Nanobody mutations against holo-[acyl-carrier-protein] synthase

The target is holo-[acyl-carrier-protein] synthase from Myxococcia, an enzyme that attaches phosphopantetheine to acyl carrier protein. The site is mostly helical, with contributions from loops and a short strand, and it mixes hydrophobic and charged side chains.

Target sequence: MRGIGTDIVDVRRLSRSMRRQASFVEMVFSENERRFCDAQPRPDRHYAARFAAKEAFLKALGMGVFGGVALREIEVVREPGGASLLRLGPTAAAALRQAGGDHPLLSLSHQREMALAFVVVP

Starting binder, a 122-residue nanobody numbered sequentially along its chain: QVQLQESGGGLVQPGGSLRLSCSASGSTFSSYNFGWYRQALGKQRELVANINTNGGTYYIDSVKGRFTISRDNAKNMVYLQMNSLKPEDTAVYFCNANRFLGRSYYDMEEYWGQGTQVTVSS

The two are predicted to dock like this:
């Protein structure tokens, strides 16, 4: 096991960042993620879960302050049946390989105005 | 502090080309991500292309294959080469610089230029 990362996101705090900072959503989330979240009854909860997943992944690699991995490349993909997976763009995949890791595992949970993500890099 | 100044806009016929330039002055150019955004009359500002600190690029689907973003860290310049221009590309184009603050991704430092008009009409 190469690492474990977890993150808890306050949905209201994230929503404030998304509204206050004009480029935030485009810099953090992929087009696919934005399309999915915006289609939900509570988009902010789904954005928060994806934000938590991205931070948890970086923590699992020991990279929480690195500016070299584009957050939109750490993409949460929803499978039929409800499972969530991480799909990695080029810079994120390179970081994973450089850390000696393989196929990250993701678990998401939420309650009220909090979202949690847990990432294992085997 | 970063100050951004765009240039290179103008009137062009459909199928034509333009190259936008963004001059960045102030603190460390190499530590920022840069993007080109556009805003057509009566519409919301949208991302067009982005280039991160390590040179990785991203384009929205409507401009892929036609537009190329690049950066020159030695000259503190960001460019957007726009080929095969269409009337729907008509907009004010803005240069954006951003980076995340501290260990938290909730807050960004971001700066915008004043914009340069691109008009594509027959």
């Amino acid at each position: 096991m190469r690492g474990i990362g977890t993150d808890i996101v306050d949905v209201r705090r994230l929503s404030r960042s998304m509204r206050r900072q004009a480029s935030f959503v485009e810099m953090v989330f992929s087009e696919n993620e934005r399309r999915f979240c915006d289609a939900q009854p509570r988009p902010d909860r789904h954005y928060a879960a994806r934000f938590a997943a991205k931070e948890a992944f970086l923590k699992a690699l020991g990279m929480g302050v690195f500016g070299g991995v584009a957050l939109r490349e750490i993409e949460v993909v929803r499978e039929p049946g409800g499972a969530s997976l991480l799909r990695l763009g080029p810079t994120a995949a390179a970081a994973l390989r450089q850390a000696g890791g393989d196929h990250p595992l993701l678990s998401l949970s939420h309650q009220r105005e909090m979202a949690l993500a847990f990432v294992v890099v085997p | 502090q970063v100050q951004l100044q765009e240039s290179g806009g103008g009137l062009v016929q459909p199928g034509g080309s333009l190259r936008l330039s963004c001059s960045a002055s102030g603190s460390t150019f190499s530590s920022y991500n840069f993007g080109w955004y556009r805003q057509a009359l009566g519409k919301q500002r949208e991302l067009v292309a982005n280039i991160n600190t390590n040179g990785g690029t991203y384009y929205i689907d409507s401009v892929k294959g036609r537009f190329t973003i690049s950066r020159d860290n030695a000259k503190n310049m960001v460019y957007l080469q726009m080929n095969s221009l269409k009337p729907e590309d008509t907009a004010v184009y803005f240069c954006n610089a951003n980076r995340f603050l501290g260990r938290s991704y909730y807050d960004m430092e971001e700066y915008w230029g004043q914009g340069t008009q691109v008009t594509v009409s027959s």

The binder's CDR3 lies against target Phe24, Phe51 and their neighbours, CDR2 faces the stretch from target Gly68 to Arg72, and all three CDRs meet at target Met27. Every structure and outcome here is computed, so statements about binding describe the predicted interface and rest on no experiment.

Mutant 1. Tyr58Phe + Tyr105Phe is strongly disfavored by the calculation. In the starting binder, Tyr58 of CDR2 rests on target Arg72, while Tyr105 of CDR3 contacts target Phe51, Glu55, Leu58 and Leu71 and hydrogen-bonds to the Gly64 backbone. Both hydroxyls are removed, but the mutant cannot be placed reliably on the target, so neither loss can be singled out.

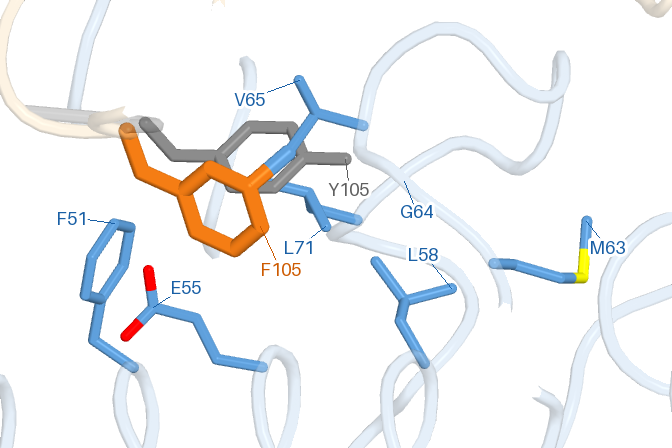
Tyr105Phe near target Phe51, Glu55 and Gly64, with the old side chain gray, the new one orange and target residues blue. Each close-up shows one of several predicted models, with close polar atoms joined by dashes; the text follows the consensus of the predictions, so the two can differ.

Mutant 2. Tyr58Pro + Arg103Leu is predicted to weaken binding greatly. The binder gives up the ring that lay on target Arg72, along with a CDR3 arginine that only grazed target Val65. Proline may distort the CDR2 strand, but there is no dependable model of the complex to check this against.

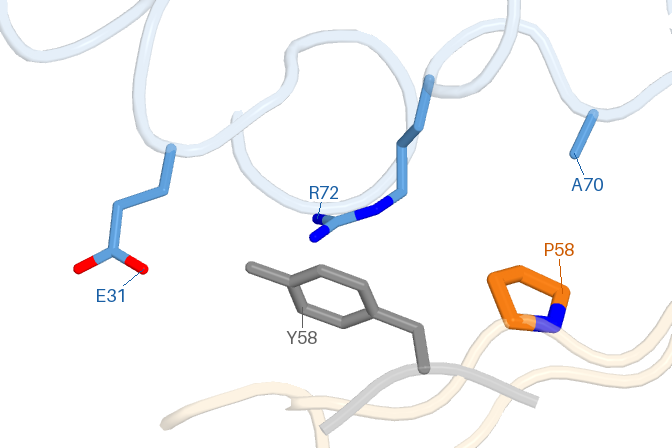
Tyr58Pro beside target Glu31, Ala70 and Arg72.

Mutant 3. With Asn54Tyr + Tyr105Val, predicted binding is sharply reduced. Both original residues hydrogen-bond to target backbone, Asn54 of CDR2 at Gly68 and Tyr105 at Gly64. The mutant finds no convincing orientation, leaving its contacts unknown, and the starting sequence remains the working design.

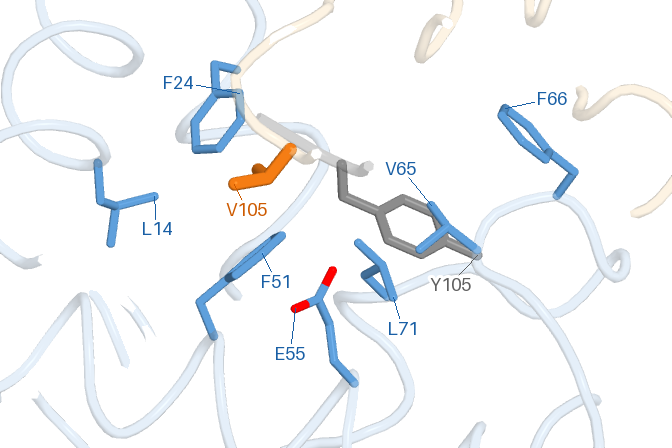
Tyr105Val among target Phe51, Glu55, Val65 and Leu71.

Mutant 4. Asn52Tyr + Tyr58His outperforms the starting binder in silico and becomes the working design. In CDR2, Asn52 hardly reached target Gly68 and Ala70, whereas Tyr52 lies against Met27, Ala70 and Arg72 and hydrogen-bonds to the arginine. His58 still rests on target Arg72 and adds hydrogen bonds to it and to Glu31. Elsewhere, binder Asn50 bonds to the target Glu26 backbone, binder Met108 reaches Met27, and binder Asp61 no longer sits near the like charge of Glu31. The new tyrosine plausibly fills unused space while histidine suits its charged neighbours, though their contributions are not separated.

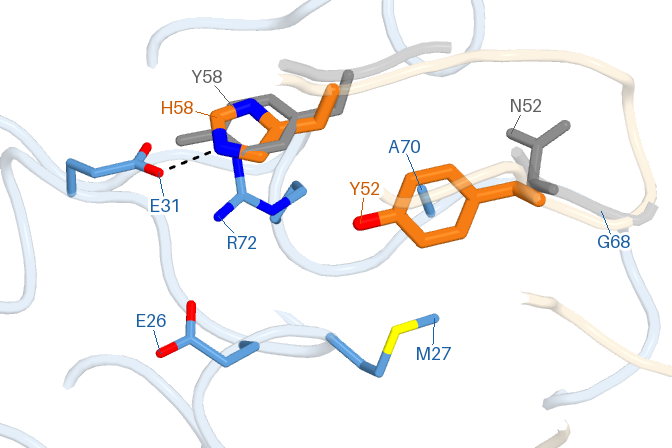
Asn52Tyr + Tyr58His with target Met27, Glu31, Ala70 and Arg72.

Mutant 5. His58Tyr + Tyr105Pro leaves predicted binding essentially unchanged and is not carried forward. Tyr58 contacts target Glu31 and Arg72, hydrogen-bonding to the glutamate, and binder Tyr52 gains a bond to the target Met27 backbone. Pro105 keeps only target Phe51 from the tyrosine's broad set of partners. A large ring at 105 therefore seems dispensable in this background, unless the CDR2 changes mask its loss.

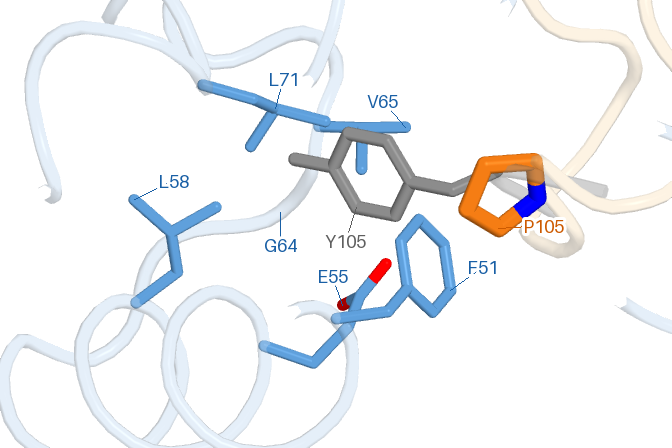
Tyr105Pro near target Phe51, Glu55 and Val65.

Mutant 6. Gly56Ser + Tyr105Asn is predicted to be advantageous, and both mutations enter the working design. Where glycine made no lasting contact, Ser56 of CDR2 hydrogen-bonds to target Glu73. Asn105 covers less surface than tyrosine but stays against target Phe51 and Glu55, now hydrogen-bonding to the latter. Binder Tyr52 also bonds to the target Met27 backbone, and binder Tyr106 reaches target Asp10. Offering small neutral donors to carboxylates may explain the gain, which could come from either mutation.

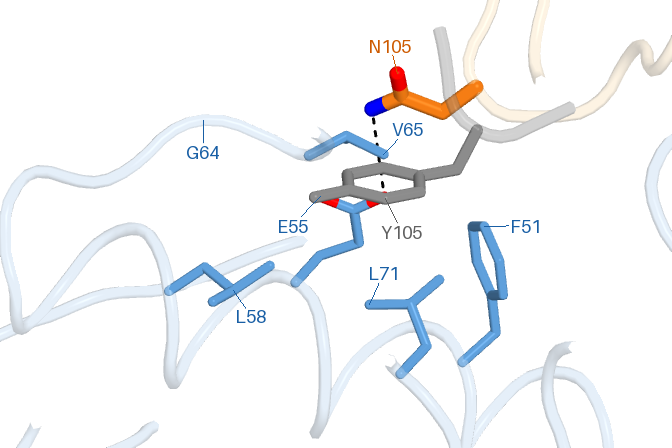
Tyr105Asn facing target Phe51, Glu55 and Val65.

Mutant 7. The calculation heavily disfavors Tyr52Asn + His58Tyr, which restores two starting residues. Asn52 loses the packing and backbone bond at target Met27, and Tyr58 touches target Arg72 without hydrogen-bonding to it. The bond from binder Asn50 to target Glu26 also goes, as does the contact of binder Tyr106 with target Asp10. Since Tyr58 was tolerated in mutant 5, position 52 is the likelier cause.

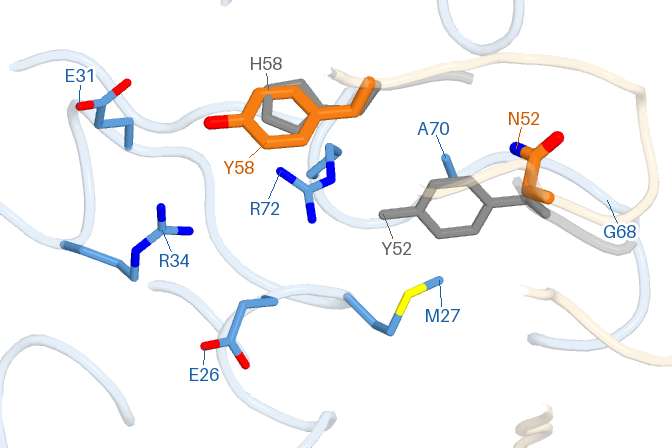
Tyr52Asn + His58Tyr with target Met27, Gly68, Ala70 and Arg72.

Mutant 8. Tyr52Gln + Asn54Ser underperforms the working design in silico by a wide margin. Gln52 still reaches target Met27 and Ala70 but makes no backbone bond, and the shorter Ser54 loses its bond to target Gly68. The same secondary contacts with target Glu26 and Asp10 disappear again. CDR2 appears to need its hold on the target's main chain, here loosened at both positions together.

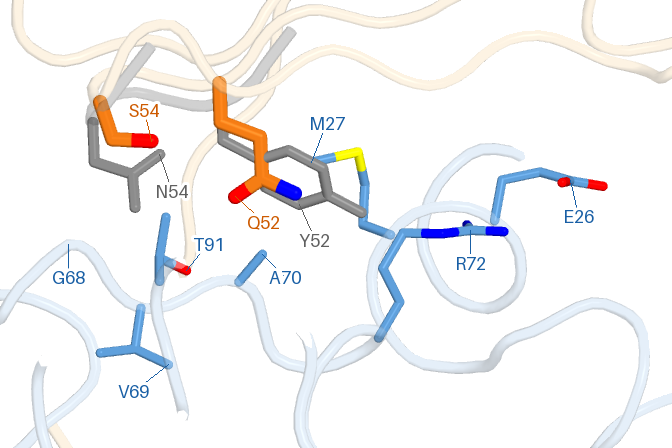
Tyr52Gln + Asn54Ser beside target Met27, Gly68 and Ala70.

Mutant 9. His58Tyr + Tyr106His is predicted to weaken binding. Tyr106 of CDR3 spans target Val9, Asp10, Arg13, Leu14 and Phe51, bonding to the Asp10 backbone and, through its own backbone, to Ser17. His106 keeps only Arg13, Leu14 and Phe51, with neither bond. Tyr58 exchanges a hydrogen bond to target Arg72 for one to Glu31, so the shorter reach at 106 looks the more probable cost.

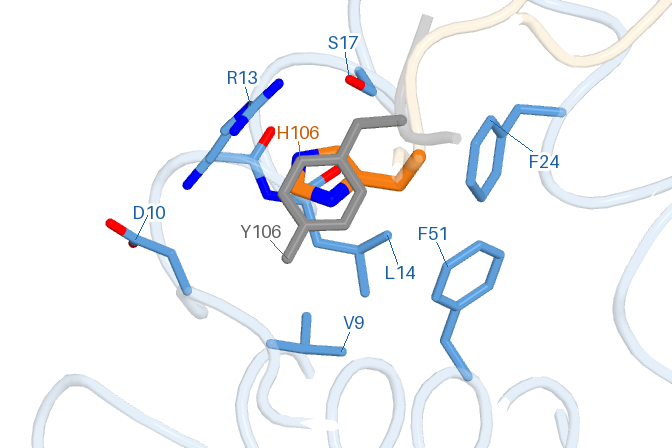
Tyr106His among target Val9, Asp10, Arg13, Leu14 and Phe51.

Mutant 10. For Asn33Ser + Asn50Arg, predicted binding is reduced. Ser33 in CDR1 largely withdraws from target Met27, while Arg50 in CDR2 stays on the methionine but loses the bond to the target Glu26 backbone. New contacts from binder Asn98 to target Ser23 and from binder Phe100 to Met27 do not compensate. A long, charged side chain may be awkward against this nonpolar spot.

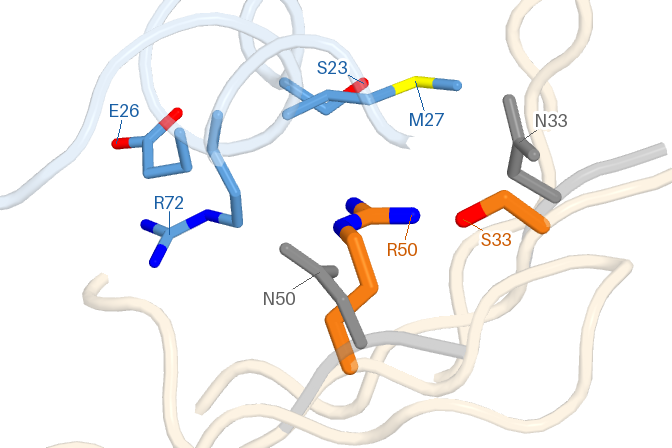
Asn33Ser + Asn50Arg near target Ser23, Glu26 and Met27.

Mutant 11. Asn33Ser + Asn50Leu is favored by the calculation and becomes the working design. Ser33 again only brushes target Met27, and Leu50 sits against it without bonding to target Glu26. This mutant differs from the previous one only at 50, so leucine is preferred to arginine there, presumably because it complements methionine without burying a charge. Whether Ser33 itself helps is unresolved.

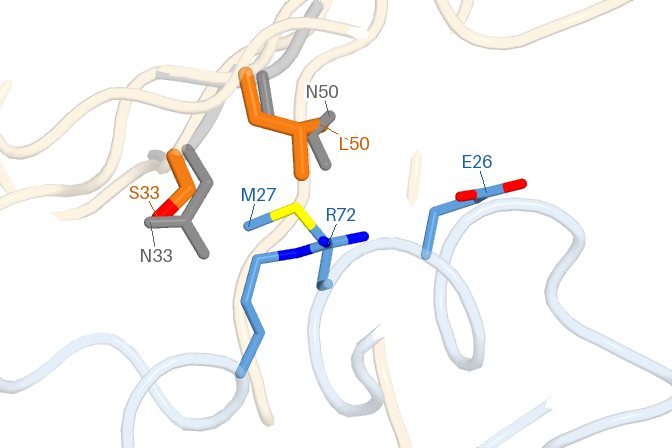
Asn33Ser + Asn50Leu near target Glu26, Met27 and Arg72.

Mutant 12. Asn54Tyr + Glu109Gln is predicted to be damaging. Tyr54 remains against target Gly68 but moves its hydrogen bond to the backbone of target Phe66, and binder Tyr106 loses target Asp10. Position 109 in CDR3 has no persistent partner before or after. The contacts do not clearly explain the result; either added bulk or altered charge could matter.

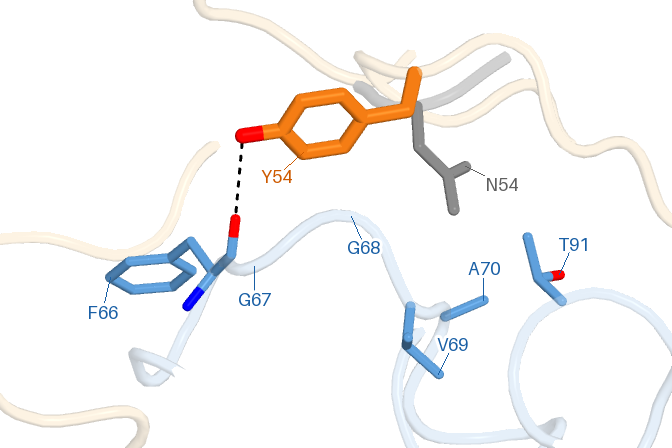
Asn54Tyr along target Phe66, Gly67 and Gly68.

Mutant 13. Predicted binding is greatly reduced by Ser33Asp + Tyr52Glu. Both new side chains touch target Met27, and Glu52 retains Ala70, but the Met27 backbone bond is gone. Binder Asn54 and Tyr106 also lose their packing against target Gly68 and Asp10, respectively. Two carboxylates are probably costly to desolvate beside a methionine, particularly on a helix that also carries target Glu26.

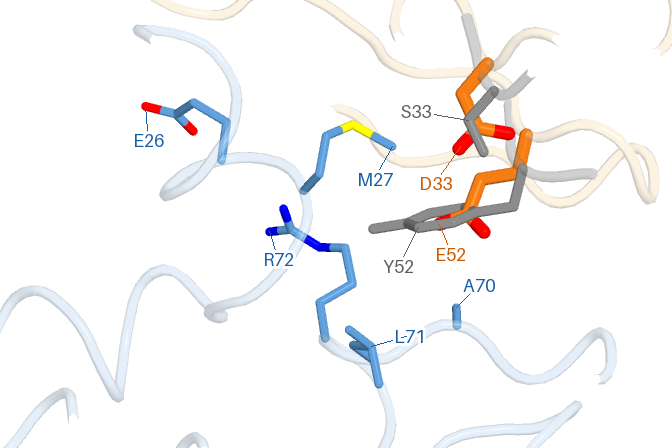
Ser33Asp + Tyr52Glu with target Glu26, Met27 and Ala70.

Mutant 14. Phe100Lys + Asn105Ser underperforms in silico. Phe100 of CDR3 nestles among target Phe24, Val28, Phe66 and Leu71; lysine keeps only Leu71 and forms a salt bridge with target Glu55. Ser105 loses the hydrogen bond to Glu55 and scarcely meets target Phe51, while binder Met108 loses packing against target Gln21. The new ion pair apparently cannot repay these combined losses.

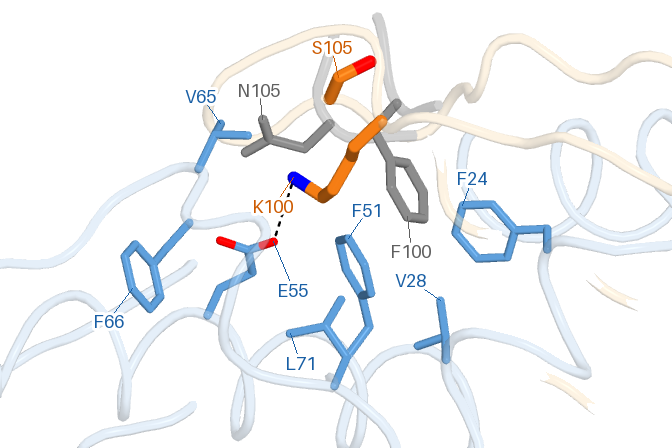
Phe100Lys + Asn105Ser among target Phe24, Phe51, Glu55 and Leu71.

Mutant 15. Asn98Gln + Tyr106Leu is predicted to be severely damaging. In CDR3, Gln98 contacts target Met27 as asparagine did. Leu106 retains target Arg13, Leu14, Phe51 and the Ser17 bond, but loses Val9 and Asp10. Binder Asp107 gains a salt bridge to target Arg13, and binder Ser33 settles against Met27 as Met108 leaves it. The shortened reach at 106 echoes mutant 9, although the longer Gln98 may also disturb its surroundings.

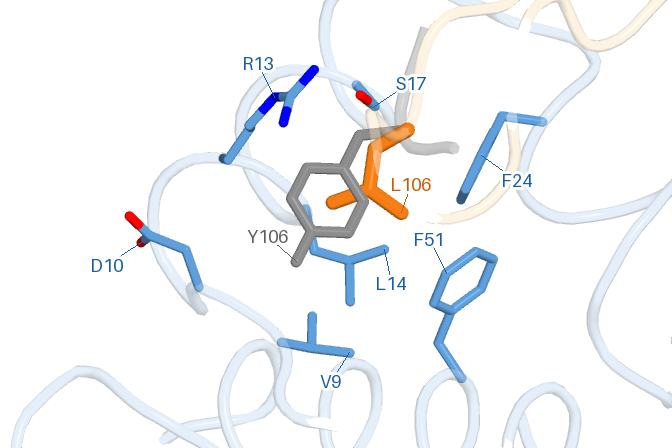
Tyr106Leu among target Val9, Asp10, Arg13, Leu14 and Phe51.

The best design overall is mutant 11, which carries Asn33Ser + Asn50Leu + Asn52Tyr + Gly56Ser + Tyr58His + Tyr105Asn. It far outperforms the starting binder in silico, and its interface is modelled with confidence.

Final sequence: QVQLQESGGGLVQPGGSLRLSCSASGSTFSSYSFGWYRQALGKQRELVALIYTNGSTHYIDSVKGRFTISRDNAKNMVYLQMNSLKPEDTAVYFCNANRFLGRSNYDMEEYWGQGTQVTVSS

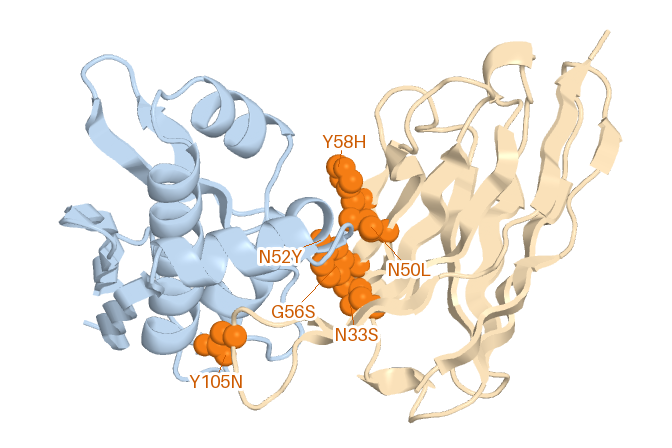
The final complex, with the target pale blue, the binder pale orange and side chains that differ from the start as orange spheres.

The predictions favor a binder that surrounds target Met27 with uncharged packing, using leucine at 50 and, at 52, a tyrosine that also bonds to the backbone. Around this centre they favor compact polar residues: Asn54 for target Gly68, His58 for target Glu31 and Arg72 (where tyrosine can be tolerated), and Asn105 for target Glu55. The serines at 33 and 56 are less certain, since neither was tested alone and the bond from Ser56 to target Glu73 is absent from the final model.

In CDR3, the favored designs keep Phe100 in the hydrophobic patch around target Phe24, and Tyr106 reaching to target Val9 and Asp10. Binder Asp107, Met108 and Glu110 hold the target segment from Ser17 to Phe24, but were never varied. The changes to avoid, as far as paired mutations can show, are charges around Met27 or at binder position 100, smaller side chains at 52 and 106, and replacements that give up the hydrogen bond to the Gly68 backbone.